User: The target is a bacterial YjbQ family protein.

Target sequence: MFKEISLHTRQREEMLDITDRVQAAIAEAGIDEGFVFIYVPHSTAAVSIHARLEEGDAPRLDRMLENAYPEEDAPHTTKAAFVAPTEVGIVKDGRMLLGEDQRIYLYEFAGPAERKVYLYVGS

Starting binder sequence: NDDDISFRELADMMMDTLAAQADFYLAFRDKHGDDDDDDDDDDDVRRLIAPLQKRNARKLRFIRAVVQQ

Folding the sequences together gives this model.
Amino acid sequence: MFKEISLHTRQREEMLDITDRVQAAIAEAGIDEGFVFIYVPHSTAAVSIHARLEEGDAPRLDRMLENAYPEEDAPHTTKAAFVAPTEVGIVKDGRMLLGEDQRIYLYEFAGPAERKVYLYVGS
Amino acid sequence: NDDDISFRELADMMMDTLAAQADFYLAFRDKHGDDDDDDDDDDDVRRLIAPLQKRNARKLRFIRAVVQQ
């Protein structure tokens, strides 16, 4: 079952928790057990599953990019490539299986923009 | 039939994207990961990229397994 999520990002760079949107789309598919594919079809946006970052938990990626690009900001497409345009997961009990503190984040690197997230839910 | 992306088309796009991303990680590591003294710095490019390569490979294996079932 193909699903599409549309989002409007509001900042040049931001991280949006899309977990509830993704779980709602999976519930609409009516599949109790199976798989989900998540695909962000944008060269300057990405998707990742991780725990919520605390204020003092500066991403190690940012420091690595600063070392690799000491005289300039890293290209937006490079940042997106590091995160990923894809995620995959198991559907169980009609929901994507996530660890207790794991959330699904959309990363924006060249906003504000209209962004799409494609989902496929199958069994 | 119409404008919908088929399961196989999406799976193929995602597998192609993961393959390209694997190449990107290797190229980035090779360009920026020349590290002769390996001083356990958190900024060590090879240490930061290795988990990303593992996740990339796991996602590719997942998609392949689903396509082949």

Model: All structures and binding effects discussed here come from computational prediction, not from laboratory measurement.

User: What happens with V66D as the first candidate?

Model: The modelled interface deteriorates sharply. V66, on the binder's second helix, rests against the target's F35 and F37, and with aspartate there the binder has no reliably predicted placement. The likely reason is that a carboxylate pressed against aromatic rings gives up water and gains no partner for its charge. The starting design remains the reference.

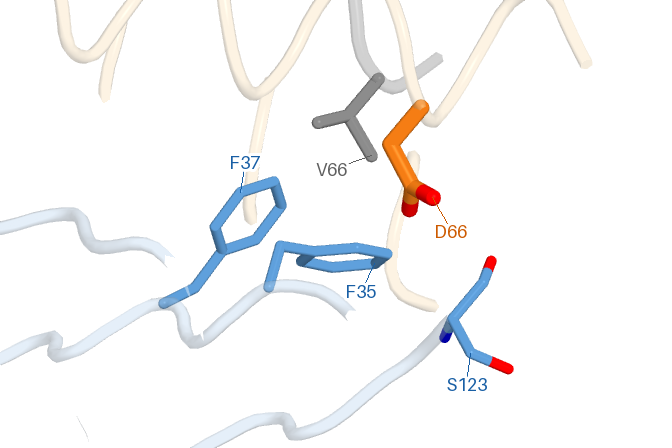
V66D overlaid on the earlier design's pose near target F35 and F37, with the old side chain gray, the new one orange and target residues blue. Here and below, any dashes link polar atoms that lie close in one sampled model; the text counts only contacts that most of the models share.

User: And Y25M?

Model: This brings a large deterioration in the modelled interface, so it is dropped. Y25, on the binder's first helix, lies against target F82 and hydrogen-bonds to its backbone. Methionine still touches F82 but loses that bond, and binder D43 loses its salt bridge to target R63. A flexible chain may be a poor substitute for a flat ring beside F82.

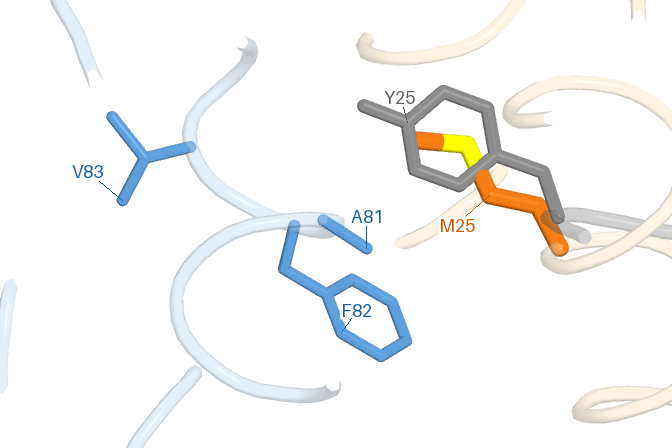
Y25M beside target A81, F82 and V83.

User: What about Q21R, a turn earlier on that helix?

Model: The modelled interface deteriorates, and the reference keeps Q21. Glutamine hydrogen-bonds to the backbone of target A81 and touches A84. Arginine preserves both interactions and adds packing against A81 and P85, so the contacts do not explain the result. A long, charged side chain may be costly to fit among these small nonpolar residues.

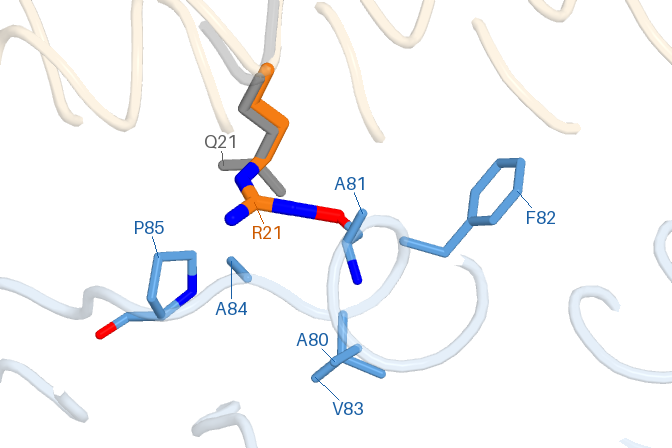
Q21R along the target stretch from A80 to P85.

User: How does F7L fare?

Model: It improves the modelled interface and becomes the reference. Near the start of the binder's first helix, leucine meets the same target residues as phenylalanine did: F35, F37 and Y120. Nearby, binder D4 picks up target F2 and binder L10 picks up target Y118, though some more distant contacts lapse. Perhaps the smaller side chain lets this end settle better against the aromatic strands.

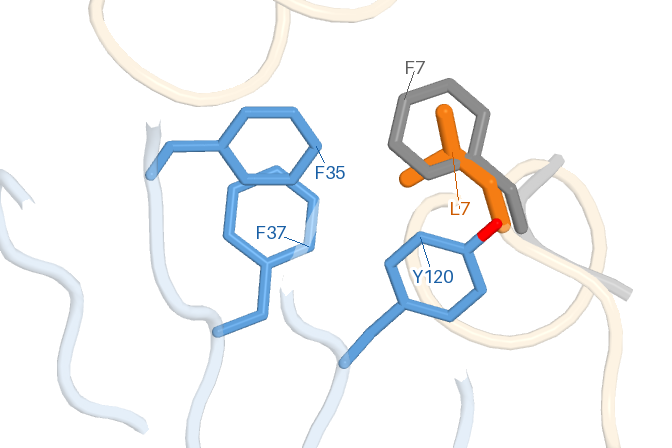
F7L with target F35, F37 and Y120.

User: Suppose T17A, L48R and L52M are made together.

Model: The modelled interface improves, and this becomes the reference, with F7L retained. On the binder's first helix, A17 gives up threonine's hydrogen bond to target Y39 but stays against Y39 and P85. On the second, R48 keeps leucine's contact with target M64 and trades one with R60 for a salt bridge to D62, despite the like charge of R63 nearby. Binder M52 extends beyond leucine's partner, target F82, to reach D62 and M64. Charge pairing and broader packing could both help, but no single mutation can take the credit.

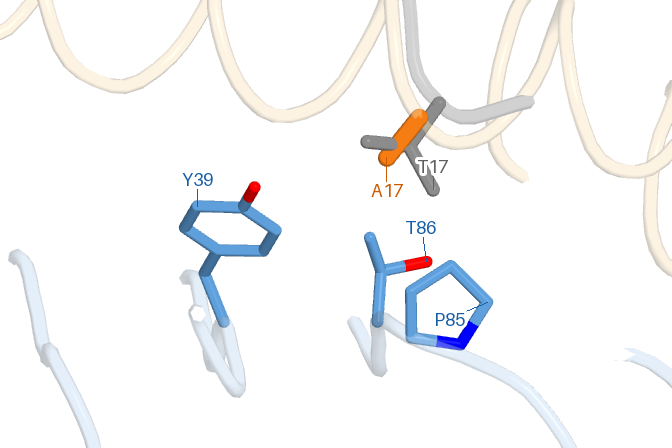
T17A next to target Y39, P85 and T86.

User: What do L18M, Q21H and F62Y do?

Model: Together they make the modelled interface deteriorate, so none is kept. Binder M18 sits more firmly on target T86 than leucine did, and H21 retains the bond to the backbone of target A81. Binder Y62 gains a hydrogen bond to the backbone of target G89 but loses phenylalanine's contact with I90. Elsewhere, binder Y25 loses its bond to target F82, and binder K59 its salt bridge to target E87. The new contacts apparently do not repay the disturbance, whichever mutation causes it.

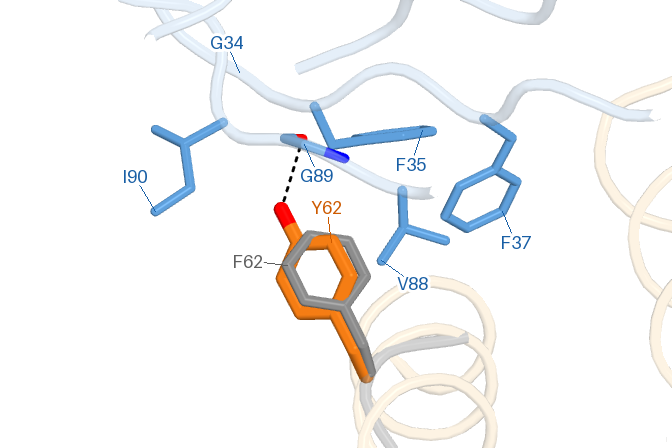
F62Y among target F35, F37, V88, G89 and I90.

User: How about I5L, K31R and V45L?

Model: The modelled interface holds about level, and the reference stays. Binder L5 covers target F2 and Y118 as isoleucine did, and binder L45 takes over valine's contact with target M64. Binder position 31 has no lasting contact either way. These swaps preserve the chemistry, which probably explains the tolerance.

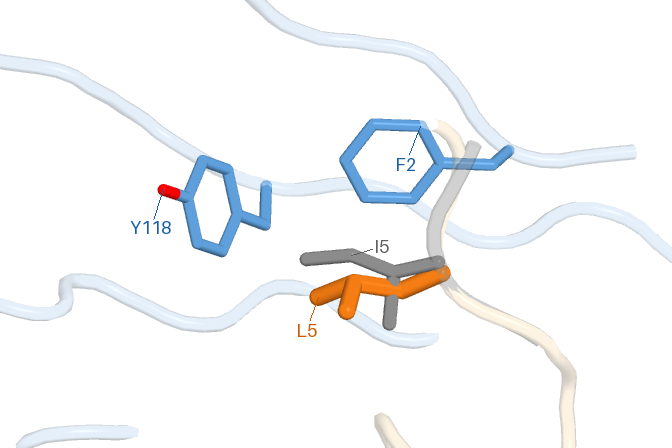
I5L against target F2 and Y118.

User: And I5Y with F28N and M52E?

Model: Here the modelled interface deteriorates, and the set is discarded. Binder Y5 still meets target F2 and Y118. Binder F28 spans target M64, L65, A68 and F82, whereas asparagine keeps only F82 and adds a hydrogen bond to Y69. Binder E52 forms a salt bridge with target R60 but leaves F82, while binder R48 loses its bridge to target D62. Polar bonds seem a poor exchange for covering this hydrophobic patch, though the mutations are not tested separately.

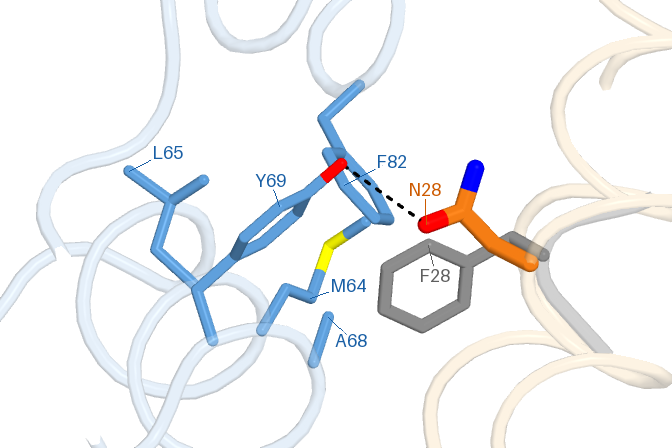
F28N with target M64, L65, A68, Y69 and F82.

User: What comes of S6T, Q21T and I63V?

Model: There is little change in the modelled interface, and they are not adopted. Binder position 6 only grazes target Y120 with either residue. Binder T21 loses the bond to target A81, and binder V63 keeps target F37 but no longer reaches V88. Those lost contacts look dispensable, unless gains such as a salt bridge from binder R55 to target E87 compensate.

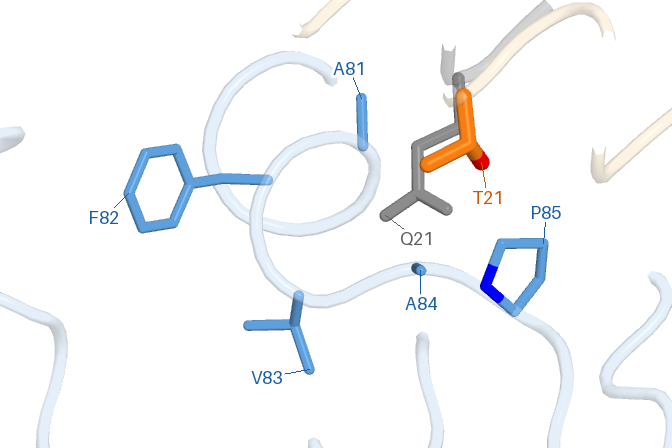
Q21T near the target stretch from A81 to P85.

User: Does D2P make a difference?

Model: The modelled interface is essentially unchanged, as is the reference. Neither residue makes steady contact with the target from the binder's opening loop, so removing the charge and stiffening the backbone there seem to matter little.

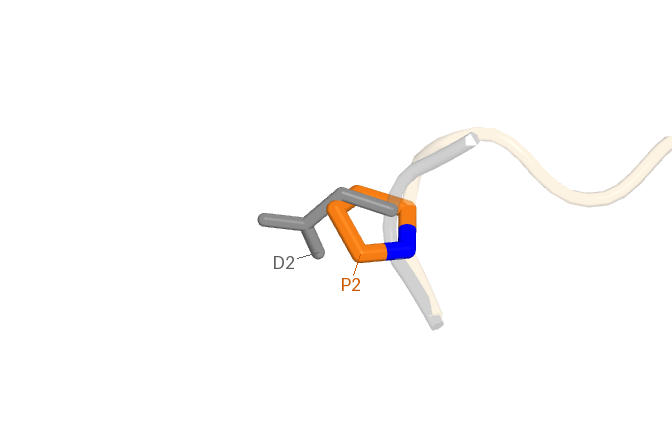
D2P, with no target residue close enough to draw.

User: What about K31R alone?

Model: It leaves the modelled interface much as it is and is not carried forward. Lysine and arginine are both positive, and neither engages the target consistently from this spot late in the binder's first helix.

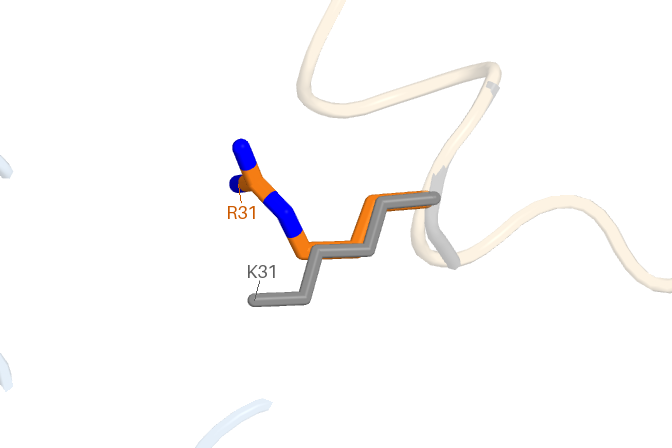
K31R, with no target residue near enough to show.

User: How do Y25E, F62L and V66F work out?

Model: The modelled interface deteriorates, leaving the reference in place. Binder E25 loses both the packing and the hydrogen bond with target F82. Binder L62 retains only target V88, giving up F35, F37 and I90. Binder F66 adds target V88 to valine's contacts with F35 and F37. A plausible reading is that a new ring at 66 cannot make up for those removed at 25 and 62, though it could also be a burden itself.

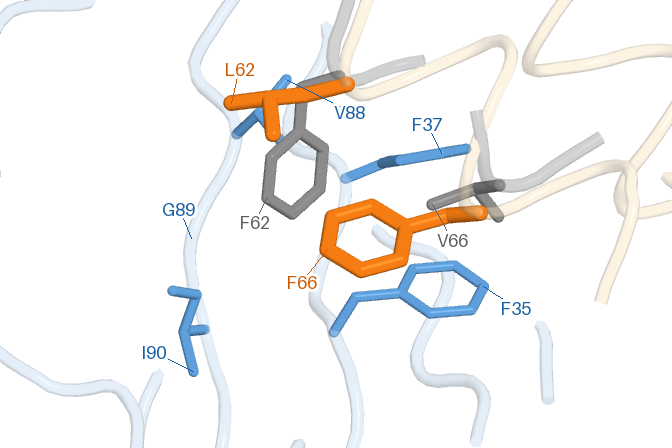
V66F and F62L with target F35, F37, V88, G89 and I90.

User: What is the effect of D4N?

Model: No clear shift appears in the modelled interface, so D4 stays. Both side chains touch target F2 from the binder's opening loop, suggesting that this contact does not need the negative charge.

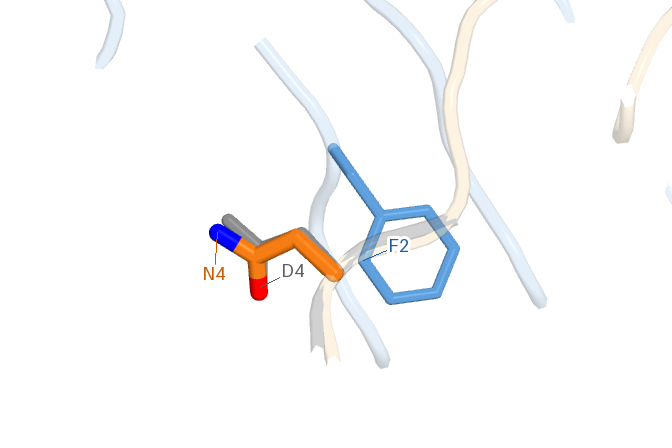
D4N beside target F2.

User: And Y25F?

Model: The modelled interface stays about the same, and the reference keeps tyrosine. Phenylalanine still lies against target F82 but has no hydroxyl to bond with its backbone. Methionine also lacked that bond, yet fared far worse in the starting design. This suggests that the aromatic ring is what matters most at binder position 25.

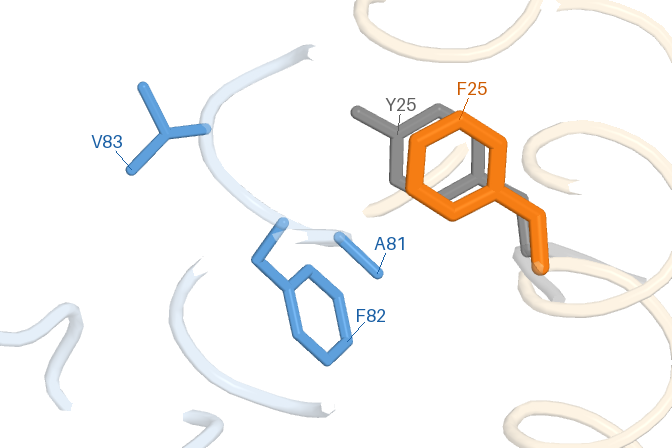
Y25F next to target A81, F82 and V83.

User: What happens with I5V?

Model: This mutation has little effect on the modelled interface and is not taken up. The shorter valine keeps target F2 but falls short of Y118, so binder position 5 apparently can spare that contact.

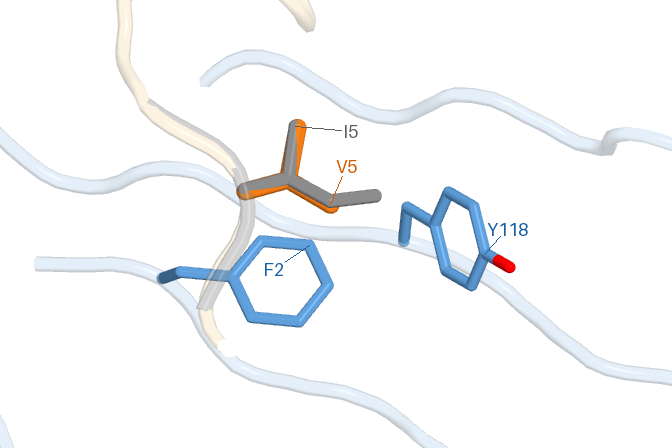
I5V with target F2 and Y118.

User: What about combining M14E, A17L and F62G?

Model: The modelled interface deteriorates severely, and all are discarded. No dependable bound arrangement emerges, so only the old contacts offer clues. Glutamate puts a charge where binder M14 meets target F37, Y39 and T86. Leucine may crowd the space binder A17 occupies beside target Y39 and P85. Glycine removes the binder's ring from target F35, F37, V88 and I90 and may weaken the helix. Any of these could contribute.

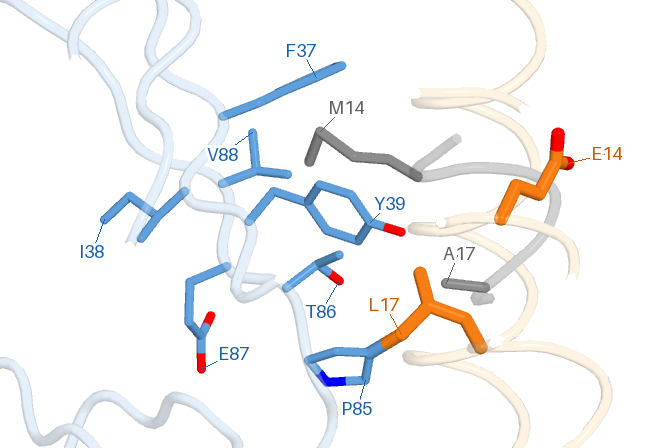
A17L and M14E near target F37, Y39, P85 and T86.

User: And L7D, D43A and I63Q?

Model: They cause a steep deterioration in the modelled interface, with no trustworthy placement of the binder, and are not kept. Binder L7 contacts target F35, F37 and Y120, and binder I63 contacts target F37 and V88, so aspartate and glutamine bring polar groups to a hydrophobic surface. That seems a likelier cause than the change to binder D43, a loop residue that only brushes target R63 and N67 in the reference.

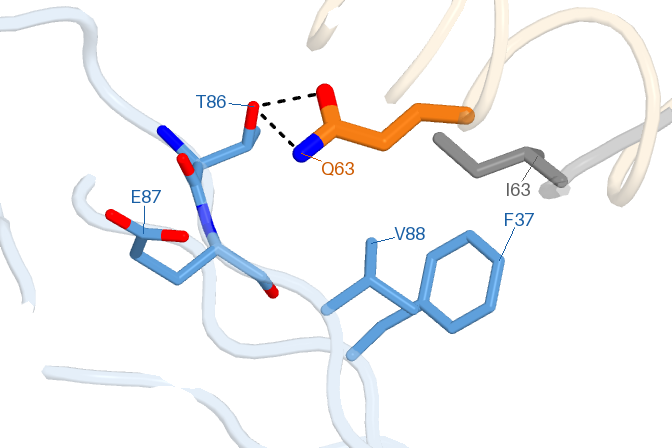
I63Q near target F37, T86, E87 and V88.

User: How does the binder do with I5L, S6N and R48Y?

Model: Its modelled interface deteriorates greatly, so the reference stands. Binder Y48 lies against target R60, L61, M64 and F82 but gives up arginine's salt bridge to D62. In the opening loop, binder L5 loses its hold on target F2 and Y118, while binder N6 now touches F2. Since I5L was tolerated in an earlier combination, suspicion falls on the bulky tyrosine or a loop rearranged by S6N.

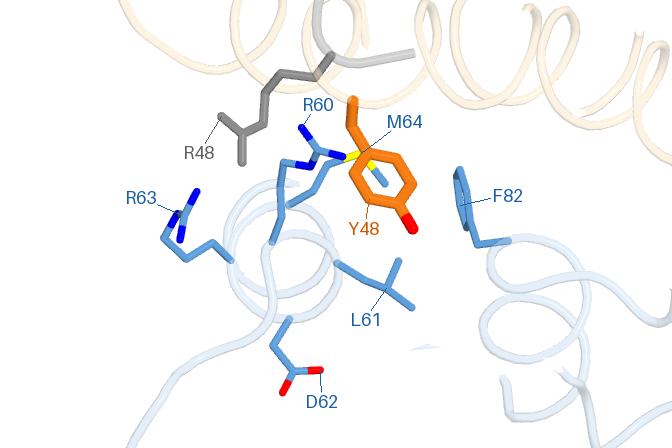
R48Y among target R60, L61, D62, R63, M64 and F82.

User: What do D4N, A11N and I63M give?

Model: A large deterioration of the modelled interface follows, and they are not adopted. Binder N4 only skims target F2, but D4N alone made little difference. Binder N11 presses a polar amide against target F37, which alanine hardly reached. Binder M63 keeps isoleucine's partners, target F37 and V88, with a different shape. Either could shift the fit, consistent with binder Y25 losing its bond to target F82 farther away.

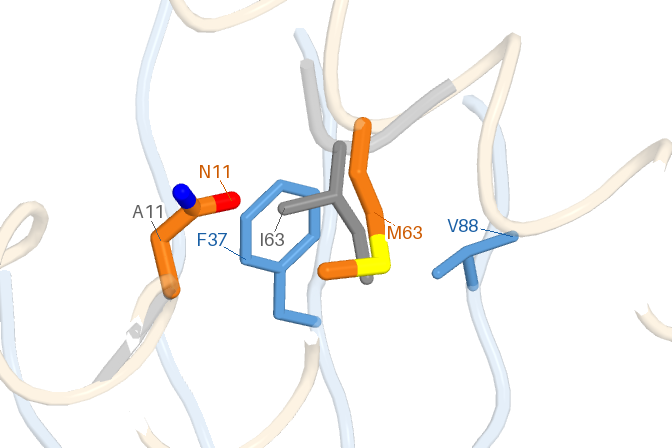
I63M and A11N with target F37 and V88.

User: Which design is best overall, and what does this target want from a binder?

Model: The best carries F7L, T17A, L48R and L52M, and its modelled interface is confidently predicted and greatly improved over the start.

Final binder sequence: NDDDISLRELADMMMDALAAQADFYLAFRDKHGDDDDDDDDDDDVRRRIAPMQKRNARKLRFIRAVVQQ

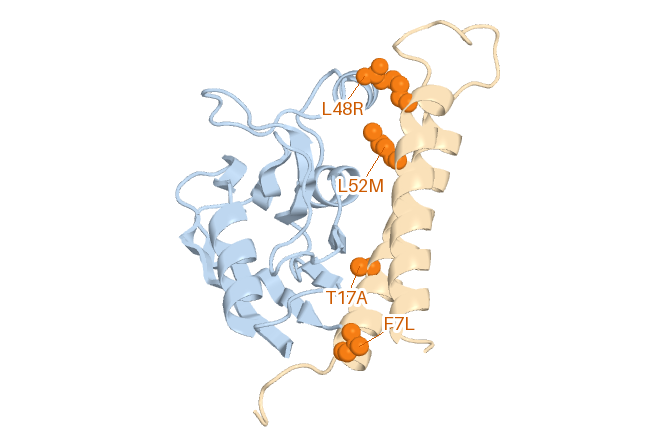
The whole final complex, with the target pale blue, the binder pale orange and side chains that differ from the start as orange spheres.

The predictions favor hydrophobic coverage of two target regions. On the strands bearing F35, F37, Y39, V88 and Y120, the binder uses L7, L10, M14, F62, I63 and V66. Leucine does better than phenylalanine at 7, and a small alanine fits at 17. Around target F82 and M64, the binder uses F24, Y25, F28 and M52, and position 25 appears to need its ring more than its hydroxyl.

At the edges, the best design pairs binder R48 with target D62 and binder K59 with target E87, although neither salt bridge is tested in isolation. Binder positions 2, 4, 5 and 31 accept modest changes with little predicted effect.

The predictions disfavor aspartate at binder position 66, methionine at 25 and arginine at 21. With less certainty, because the mutations come in groups, they also argue against polar residues facing target F37 and against removing the binder's rings at 28 and 62. An added hydrogen bond or salt bridge does not by itself mean stronger predicted binding, especially when hydrophobic packing is lost to make it.